Biochemist: The target is a glutaredoxin domain-containing protein from Finegoldia, possibly just one domain of it. The site spans helices and loops, and the binder is a nanobody.

Target sequence: MKLKLYMSEKCPDCVDAIEILKNAGIDYEEINITDSMKNLKEFFTYRDNRKEFESIVKDNKVGVPMITDGKKIVFFEKLEDLRVFDED

Starting nanobody: EVQLVESGGGLVQPGGSLTLSCAASGFTSNDIILAWYRQAPGKKRELVAGVNRGGNTGYMDSVKGRFTISRDNAKNSVYLQMNSLRAEDTAVYYCAALEVTPDLRLYWGQGTLVTVSS

Folding the sequences together gives this model.
Amino acid sequence: MKLKLYMSEKCPDCVDAIEILKNAGIDYEEINITDSMKNLKEFFTYRDNRKEFESIVKDNKVGVPMITDGKKIVFFEKLEDLRVFDED
Amino acid sequence: EVQLVESGGGLVQPGGSLTLSCAASGFTSNDIILAWYRQAPGKKRELVAGVNRGGNTGYMDSVKGRFTISRDNAKNSVYLQMNSLRAEDTAVYYCAALEVTPDLRLYWGQGTLVTVSS
Repeated sequence: MKLKLYMSEKCPDCVDAIEILKNAGIDYEEINITDSMKNLKEFFTYRDNRKEFESIVKDNKVGVPMITDGKKIVFFEKLEDLRVFDED
Repeated sequence: EVQLVESGGGLVQPGGSLTLSCAASGFTSNDIILAWYRQAPGKKRELVAGVNRGGNTGYMDSVKGRFTISRDNAKNSVYLQMNSLRAEDTAVYYCAALEVTPDLRLYWGQGTLVTVSS
């Protein structure tokens, strides 16, 4: 299963997420949303269309770090959050 | 306080042109991504175009070749040149800004109405 992490290197929570994932040996692709308009457009497709973003949008937050397998999404805080992807 | 003020909306005939402007102020960082969203009656808000600090741009497919986003970094202003307008471009257009700081915040303007009608 290929995981994508939508992130910005300017975001401390994203820096923490990367450290957690790398220390656990998780295979994932980094998608930097602040350096590439292509990547930001991809991220905004999730942000604009997924109901999981409702509270984030209401609070005027961006919603990173976010991990997805293309079907499910999680706003990542800890390694246990990846269990959502095991429920396929 | 961050503020985004749109202007330039109006009524225009199909095939016509219009330029939208947005004045952005109150940011604590000069690393700002500026964008235009639009919302047509009864539809979801959708990203139209965006531009980062370095001038990298992105457009939704339906406006490529017709719309051009540009920015004036000295004034923190963003512009949307809309050419070859169609009825489906009728919407409220919103200026948006992503402030690239550790807190990452997305800000919105109040919107400006564009009506494309005969």

How do they meet?

Structural biologist: Every structure and effect here is computed, by comparing modelled interfaces, and none is measured. Numbering is sequential along each chain, not by an antibody scheme. The binder's CDR1 and CDR2 loops sit around target Met37, its framework meets target Lys41, Phe44 and Asp48, and CDR3 reaches target Lys10, Pro12 and Val62.

Biochemist: The first step gives the binder aspartate in place of both Gly58 in CDR2 and Leu104 in CDR3. What happens?

Structural biologist: The pair is predicted to boost binding. Gly58 only grazes target Met37, whereas Asp58 rests against Met37, Lys38 and Lys41, forming a salt bridge with Lys41. Asp104 keeps leucine's contact with target Val62 and adds hydrogen bonds to the Val62 and Gly63 backbone. Either replacement could be responsible, and both carry forward.

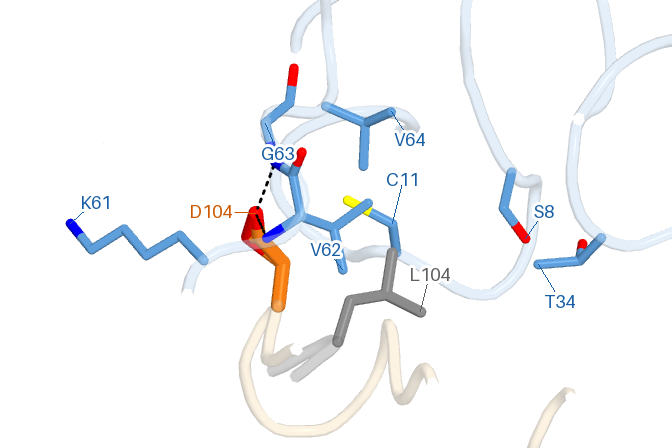
Aspartate in place of Leu104 near target Val62 and Gly63, with the old side chain gray, the new one orange and target residues blue. Here and below, any dashes link polar atoms that lie close in one sampled model; only those that persist from model to model count as bonds in the text.

Biochemist: What about arginine in place of Asn56, in CDR2?

Structural biologist: Affinity is expected to fall sharply. The hydrogen bond to the target backbone moves from Met37 to Asp35, and binder Asp58 loses its packing against target Lys38 and Lys41. A long, positive side chain may unsettle the loop near those lysines.

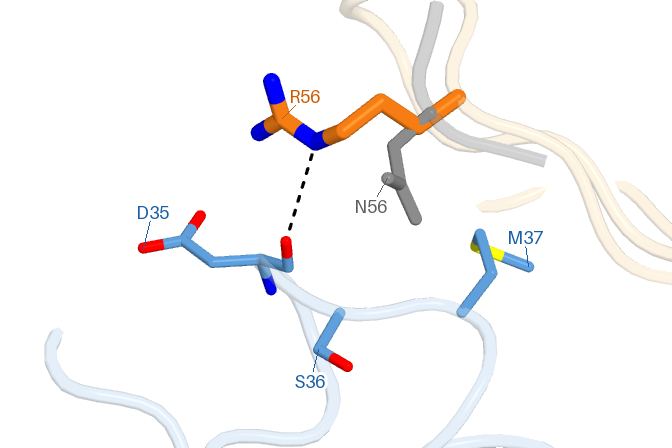
Arginine in place of Asn56, beside target Asp35, Ser36 and Met37.

Biochemist: And tryptophan in place of Thr57 in CDR2, with leucine in place of Arg105 in CDR3?

Structural biologist: That design is far less likely to bind, by the model. Position 57 hardly reaches the target either way. Leu105 leans on target Lys61 but cannot supply arginine's hydrogen bond to the Asp59 backbone, and binder Tyr37 lets go of target Asp48. The lost polar contacts may matter, though neither replacement is isolated.

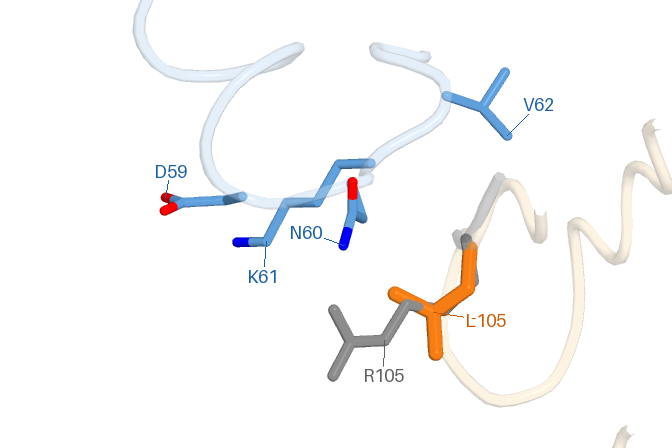
Leucine in place of Arg105, near target Asp59 and Lys61.

Biochemist: Suppose we have serine in place of Asn52 in CDR2 and alanine in place of Val100 in CDR3?

Structural biologist: This is computed to be strongly unfavorable. Asn52 hydrogen-bonds to the backbone of target Thr34 and Asp35, while Val100 nestles against target Lys10, Cys11 and Thr34. Shortening both may remove support from two loops, but the variant's placement is too uncertain to describe new contacts.

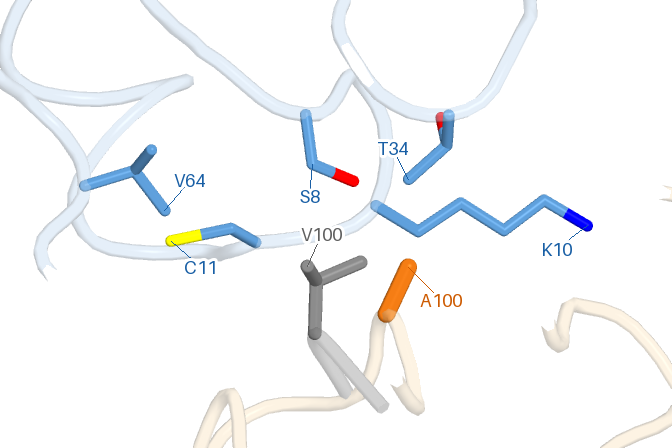
Alanine in place of Val100, with target Lys10, Cys11 and Thr34.

Biochemist: How does CDR3 take tryptophan in place of Leu98 and tyrosine in place of Leu106?

Structural biologist: Predicted binding diminishes greatly. Leu98 contacts target Phe44 and Val62; tryptophan leaves Phe44 and spreads to target Ile33, Thr34, Leu40 and Val64. Tyr106 keeps the backbone bond to target Asn60 and adds packing against Phe44 and Val62. Meanwhile, binder Tyr37 loses target Asp48 and binder Leu47 loses target Phe44, suggesting that the rings displace the framework.

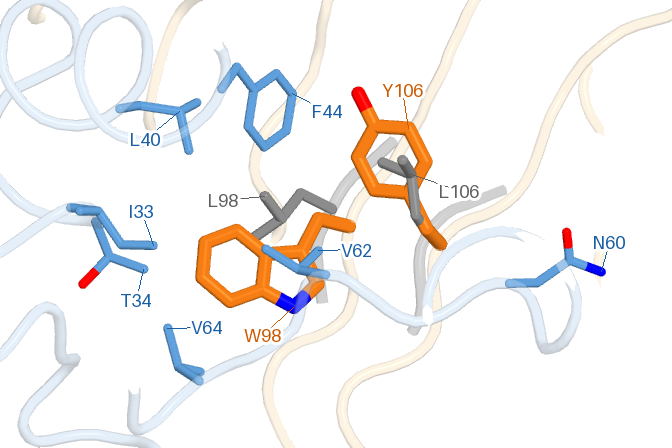
Tryptophan in place of Leu98 and tyrosine in place of Leu106, around target Leu40, Phe44 and Val62.

Biochemist: What does tyrosine in place of Asp31 do in CDR1?

Structural biologist: It is expected to reduce affinity. Both residues lie against target Lys10, but only aspartate makes a salt bridge, so losing the charge is a likely cause.

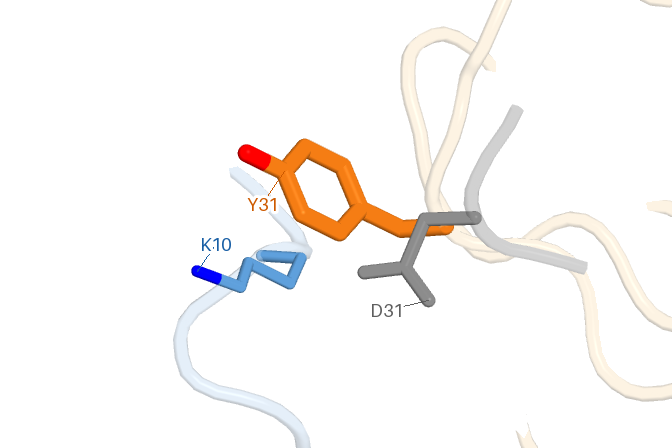
Tyrosine in place of Asp31, beside target Lys10.

Biochemist: And valine in place of Leu98?

Structural biologist: Valine is expected to enhance affinity, and it joins the best design so far. It touches target Phe44 and Val62 just as leucine does, so the contacts don't explain the gain. Perhaps a compact hydrophobic side chain fits more easily.

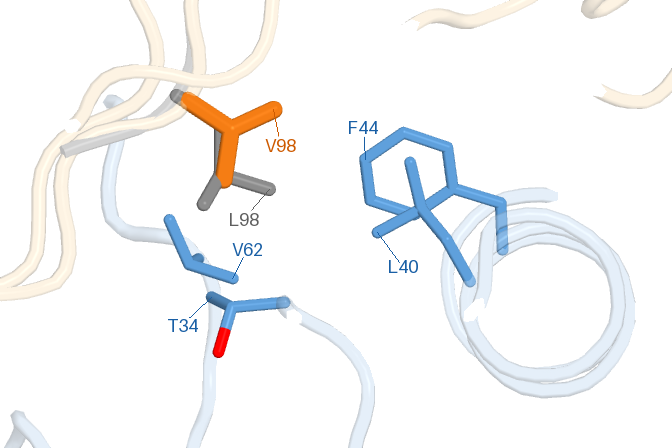
Valine in place of Leu98, near target Phe44 and Val62.

Biochemist: What follows from tyrosine in place of Asp104?

Structural biologist: A large drop in predicted binding. Aspartate's hydrogen bonds to target Val62 and Gly63 give way to a backbone-to-backbone bond with Val62. The ring packs against target Val62 and Cys11, while binder Val100 loses its own contact with that cysteine. A rigid, bulky group may crowd this spot.

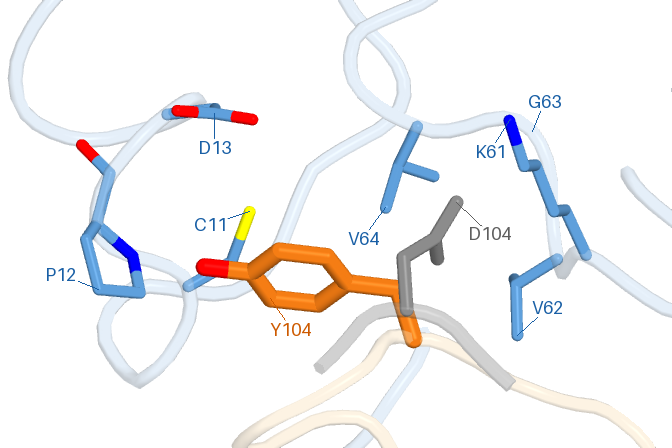
Tyrosine in place of Asp104, among target Cys11, Val62 and Gly63.

Biochemist: The next step puts isoleucine in place of Asn52 and threonine in place of Arg105. How does it compare?

Structural biologist: It is computed to be unfavorable. Ile52 packs against target Asp35 and Met37 without asparagine's hydrogen bonds to the backbone. Thr105 gives up the bond to target Asp59 and only skims the adjoining loop. Either loss could contribute.

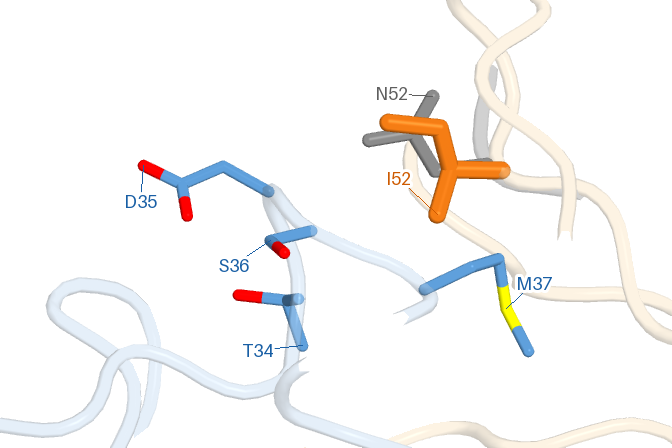
Isoleucine in place of Asn52, beside target Thr34, Asp35 and Met37.

Biochemist: What about leucine in place of Asn56, plus tyrosine in place of Thr101 in CDR3?

Structural biologist: Together they are predicted to diminish binding markedly. Leu56 cannot keep the hydrogen bond to target Met37's backbone. Tyr101 moves onto target Pro12, abandoning threonine's packing and hydrogen bond at Lys10. Each loop seems to lose a polar anchor.

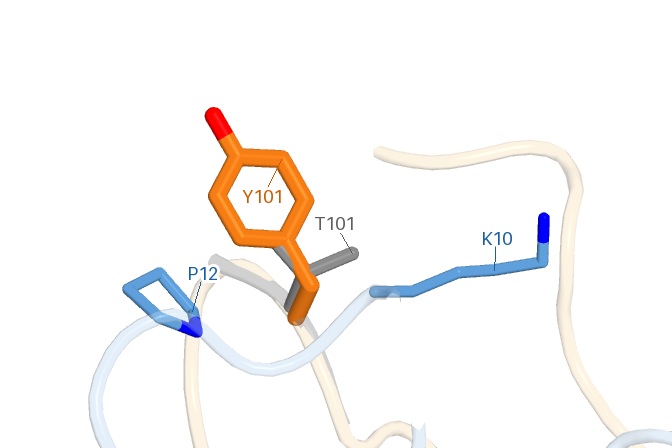
Tyrosine in place of Thr101, near target Lys10 and Pro12.

Biochemist: And methionine in place of Asp104?

Structural biologist: Expected affinity is about unchanged, so aspartate stays. Methionine trades aspartate's hydrogen bonds for a backbone-to-backbone bond with target Val62 and extra packing against Val64. Binder Pro102 gains target Pro12, while binder Asp31, Val98 and Val100 lose some packing. The gains and losses apparently balance.

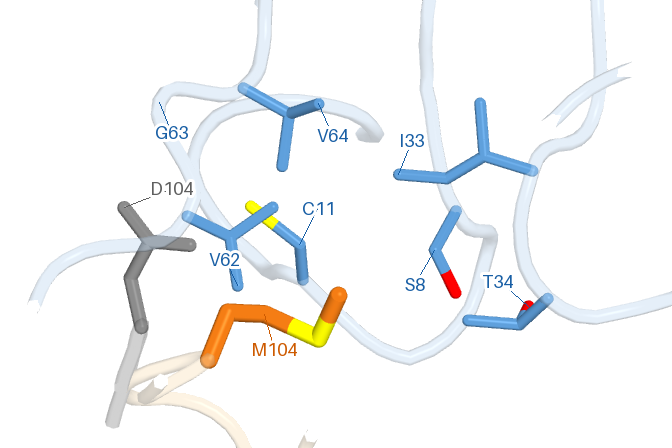
Methionine in place of Asp104, with target Val62, Gly63 and Val64.

Biochemist: How about arginine in place of Tyr59, in CDR2?

Structural biologist: It is computed to be roughly neutral and isn't kept. This position bonds to target Lys41 through its own backbone, which may explain the tolerance. A new hydrogen bond from binder Lys44 to target Asn49 brings no evident benefit.

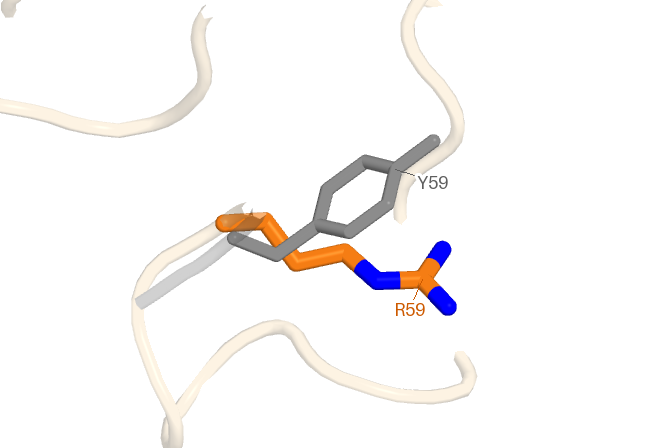
Arginine in place of Tyr59, with no target residue near enough to show.

Biochemist: Take lysine in place of Val51 in CDR2, with threonine in place of Asp104. What then?

Structural biologist: By the model, that variant is less likely to bind. Position 51 only brushes target Met37 either way. Thr104 contacts target Cys11, Val62 and Val64 but lacks the bond to Gly63, and binder Val100 and Thr101 lose packing at target Cys11 and Lys10, respectively. CDR3 may sit less well, though the lysine could also contribute.

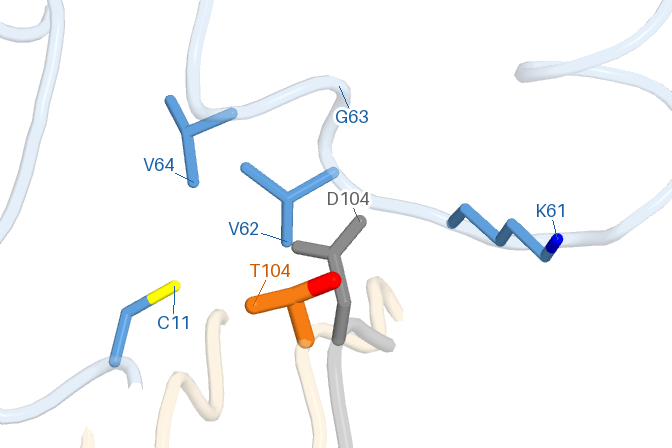
Threonine in place of Asp104, near target Cys11, Val62 and Val64.

Biochemist: And in CDR3, tryptophan in place of Glu99 with glutamine in place of Thr101?

Structural biologist: These replacements are expected to reduce affinity. Glu99 scarcely reaches target Val62, and tryptophan finds no consistent partner. Gln101 still lies against target Lys10 but loses the hydrogen bond to its backbone, perhaps because the longer side chain misplaces its polar group.

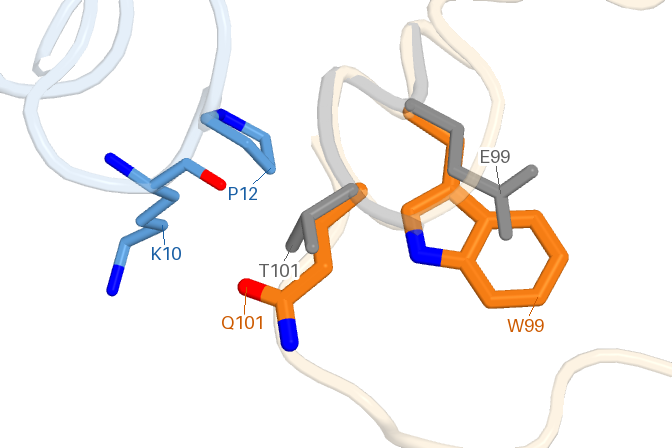
Glutamine in place of Thr101 and tryptophan in place of Glu99, with target Lys10 and Pro12.

Biochemist: What of serine in place of Val98 and glutamine in place of Asp104?

Structural biologist: The model makes binding much less likely. Beforehand, Val98 covers target Phe44 and Val62, and Asp104 bonds to the target backbone. Small, polar serine may suit that hydrophobic patch poorly, but no reliable arrangement emerges for the variant, so the cause stays open.

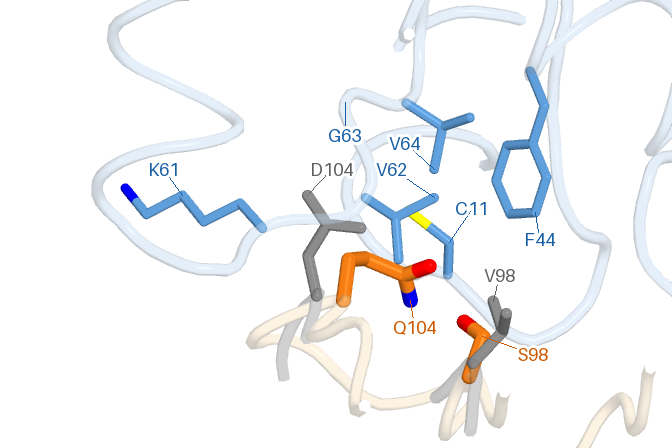
Serine in place of Val98 and glutamine in place of Asp104, with target Phe44, Val62 and Gly63.

Biochemist: Back in CDR1, what does asparagine in place of Ile33 do?

Structural biologist: It is predicted to diminish binding substantially. The binder's isoleucine packs against target Thr34, Met37 and Leu40. Asparagine adds hydrogen bonds to the backbone of target Ile33 and Thr34 but loses Leu40. Those bonds apparently cannot make up for hydrophobic packing here.

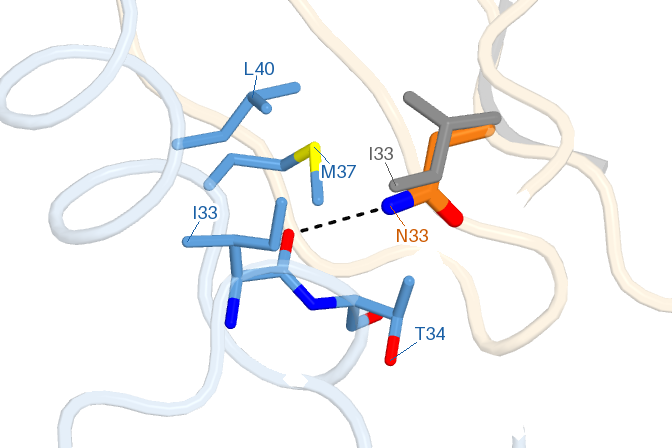
Asparagine in place of binder Ile33, near target Thr34, Met37 and Leu40.

Biochemist: How about aspartate in place of Asn56 and glycine in place of Asp58?

Structural biologist: This step is computed to be unfavorable. Asp56 retains the bond to target Met37 and adds packing there, but Gly58 gives up its packing and the salt bridge to target Lys41. Binder Asp61 pairs with that lysine instead. I suspect the loss of Asp58, although no step isolates it.

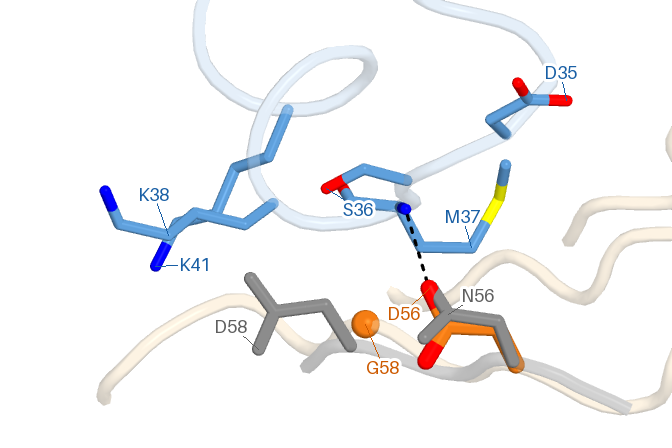
Aspartate in place of Asn56 and glycine in place of Asp58, beside target Met37, Lys38 and Lys41.

Biochemist: And leucine in place of Asn52, with methionine in place of Asp104?

Structural biologist: The combination is predicted to boost binding, and both are kept. Leu52 exchanges hydrogen bonds for packing along target Asp35, Ser36 and Met37. Met104 gives up aspartate's bonds, contacts target Thr34, Val62 and Val64, and pairs its backbone with Val62. Methionine alone makes little difference, which points to leucine, either by itself or in cooperation with it.

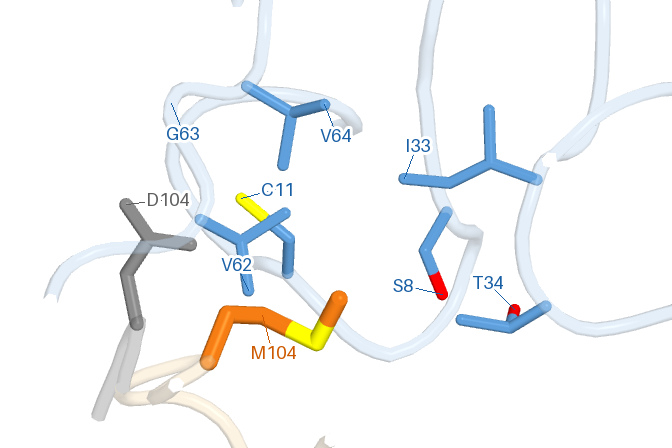
Methionine in place of Asp104, among target Thr34, Val62 and Val64.

Biochemist: Which design is best overall?

Structural biologist: The one carrying Leu52, Asp58, Val98 and Met104, which by the model is far more likely to bind than the starting nanobody and has a confidently predicted interface.

Final sequence: EVQLVESGGGLVQPGGSLTLSCAASGFTSNDIILAWYRQAPGKKRELVAGVLRGGNTDYMDSVKGRFTISRDNAKNSVYLQMNSLRAEDTAVYYCAAVEVTPDMRLYWGQGTLVTVSS

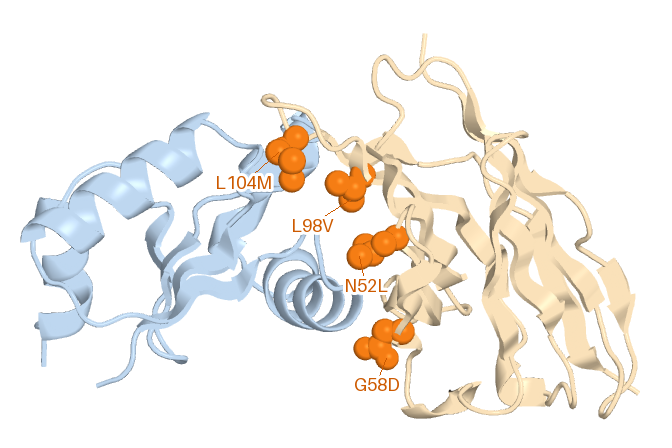
The whole final complex, with the target pale blue, the binder pale orange and side chains that differ from the start as orange spheres.

Biochemist: So what does this target want from a binder?

Structural biologist: The predictions favor nonaromatic hydrophobic side chains at the center: binder Ile33 against target Thr34 and Leu40, Leu52 along target Asp35 to Met37, and compact Val98 and flexible Met104 against target Val62. Aspartate does about as well at 104 when the binder has Asn52.

Around these, they favor acidic binder residues facing target lysines, Asp58 for Lys41 and, at least before the last step, Asp31 for Lys10. The preferred designs also keep binder Asn56 and Arg105 bonded to the target backbone, Val100 and Thr101 by target Lys10, and framework Tyr37 and Leu47 on target Phe44, though much of that evidence is indirect or comes from paired replacements.

They disfavor asparagine at binder position 33, arginine at 56, tyrosine at 31 or 104, and large rings at 98 and 106 together. Extra contacts seem to offer little when they displace the neighbors already holding the interface.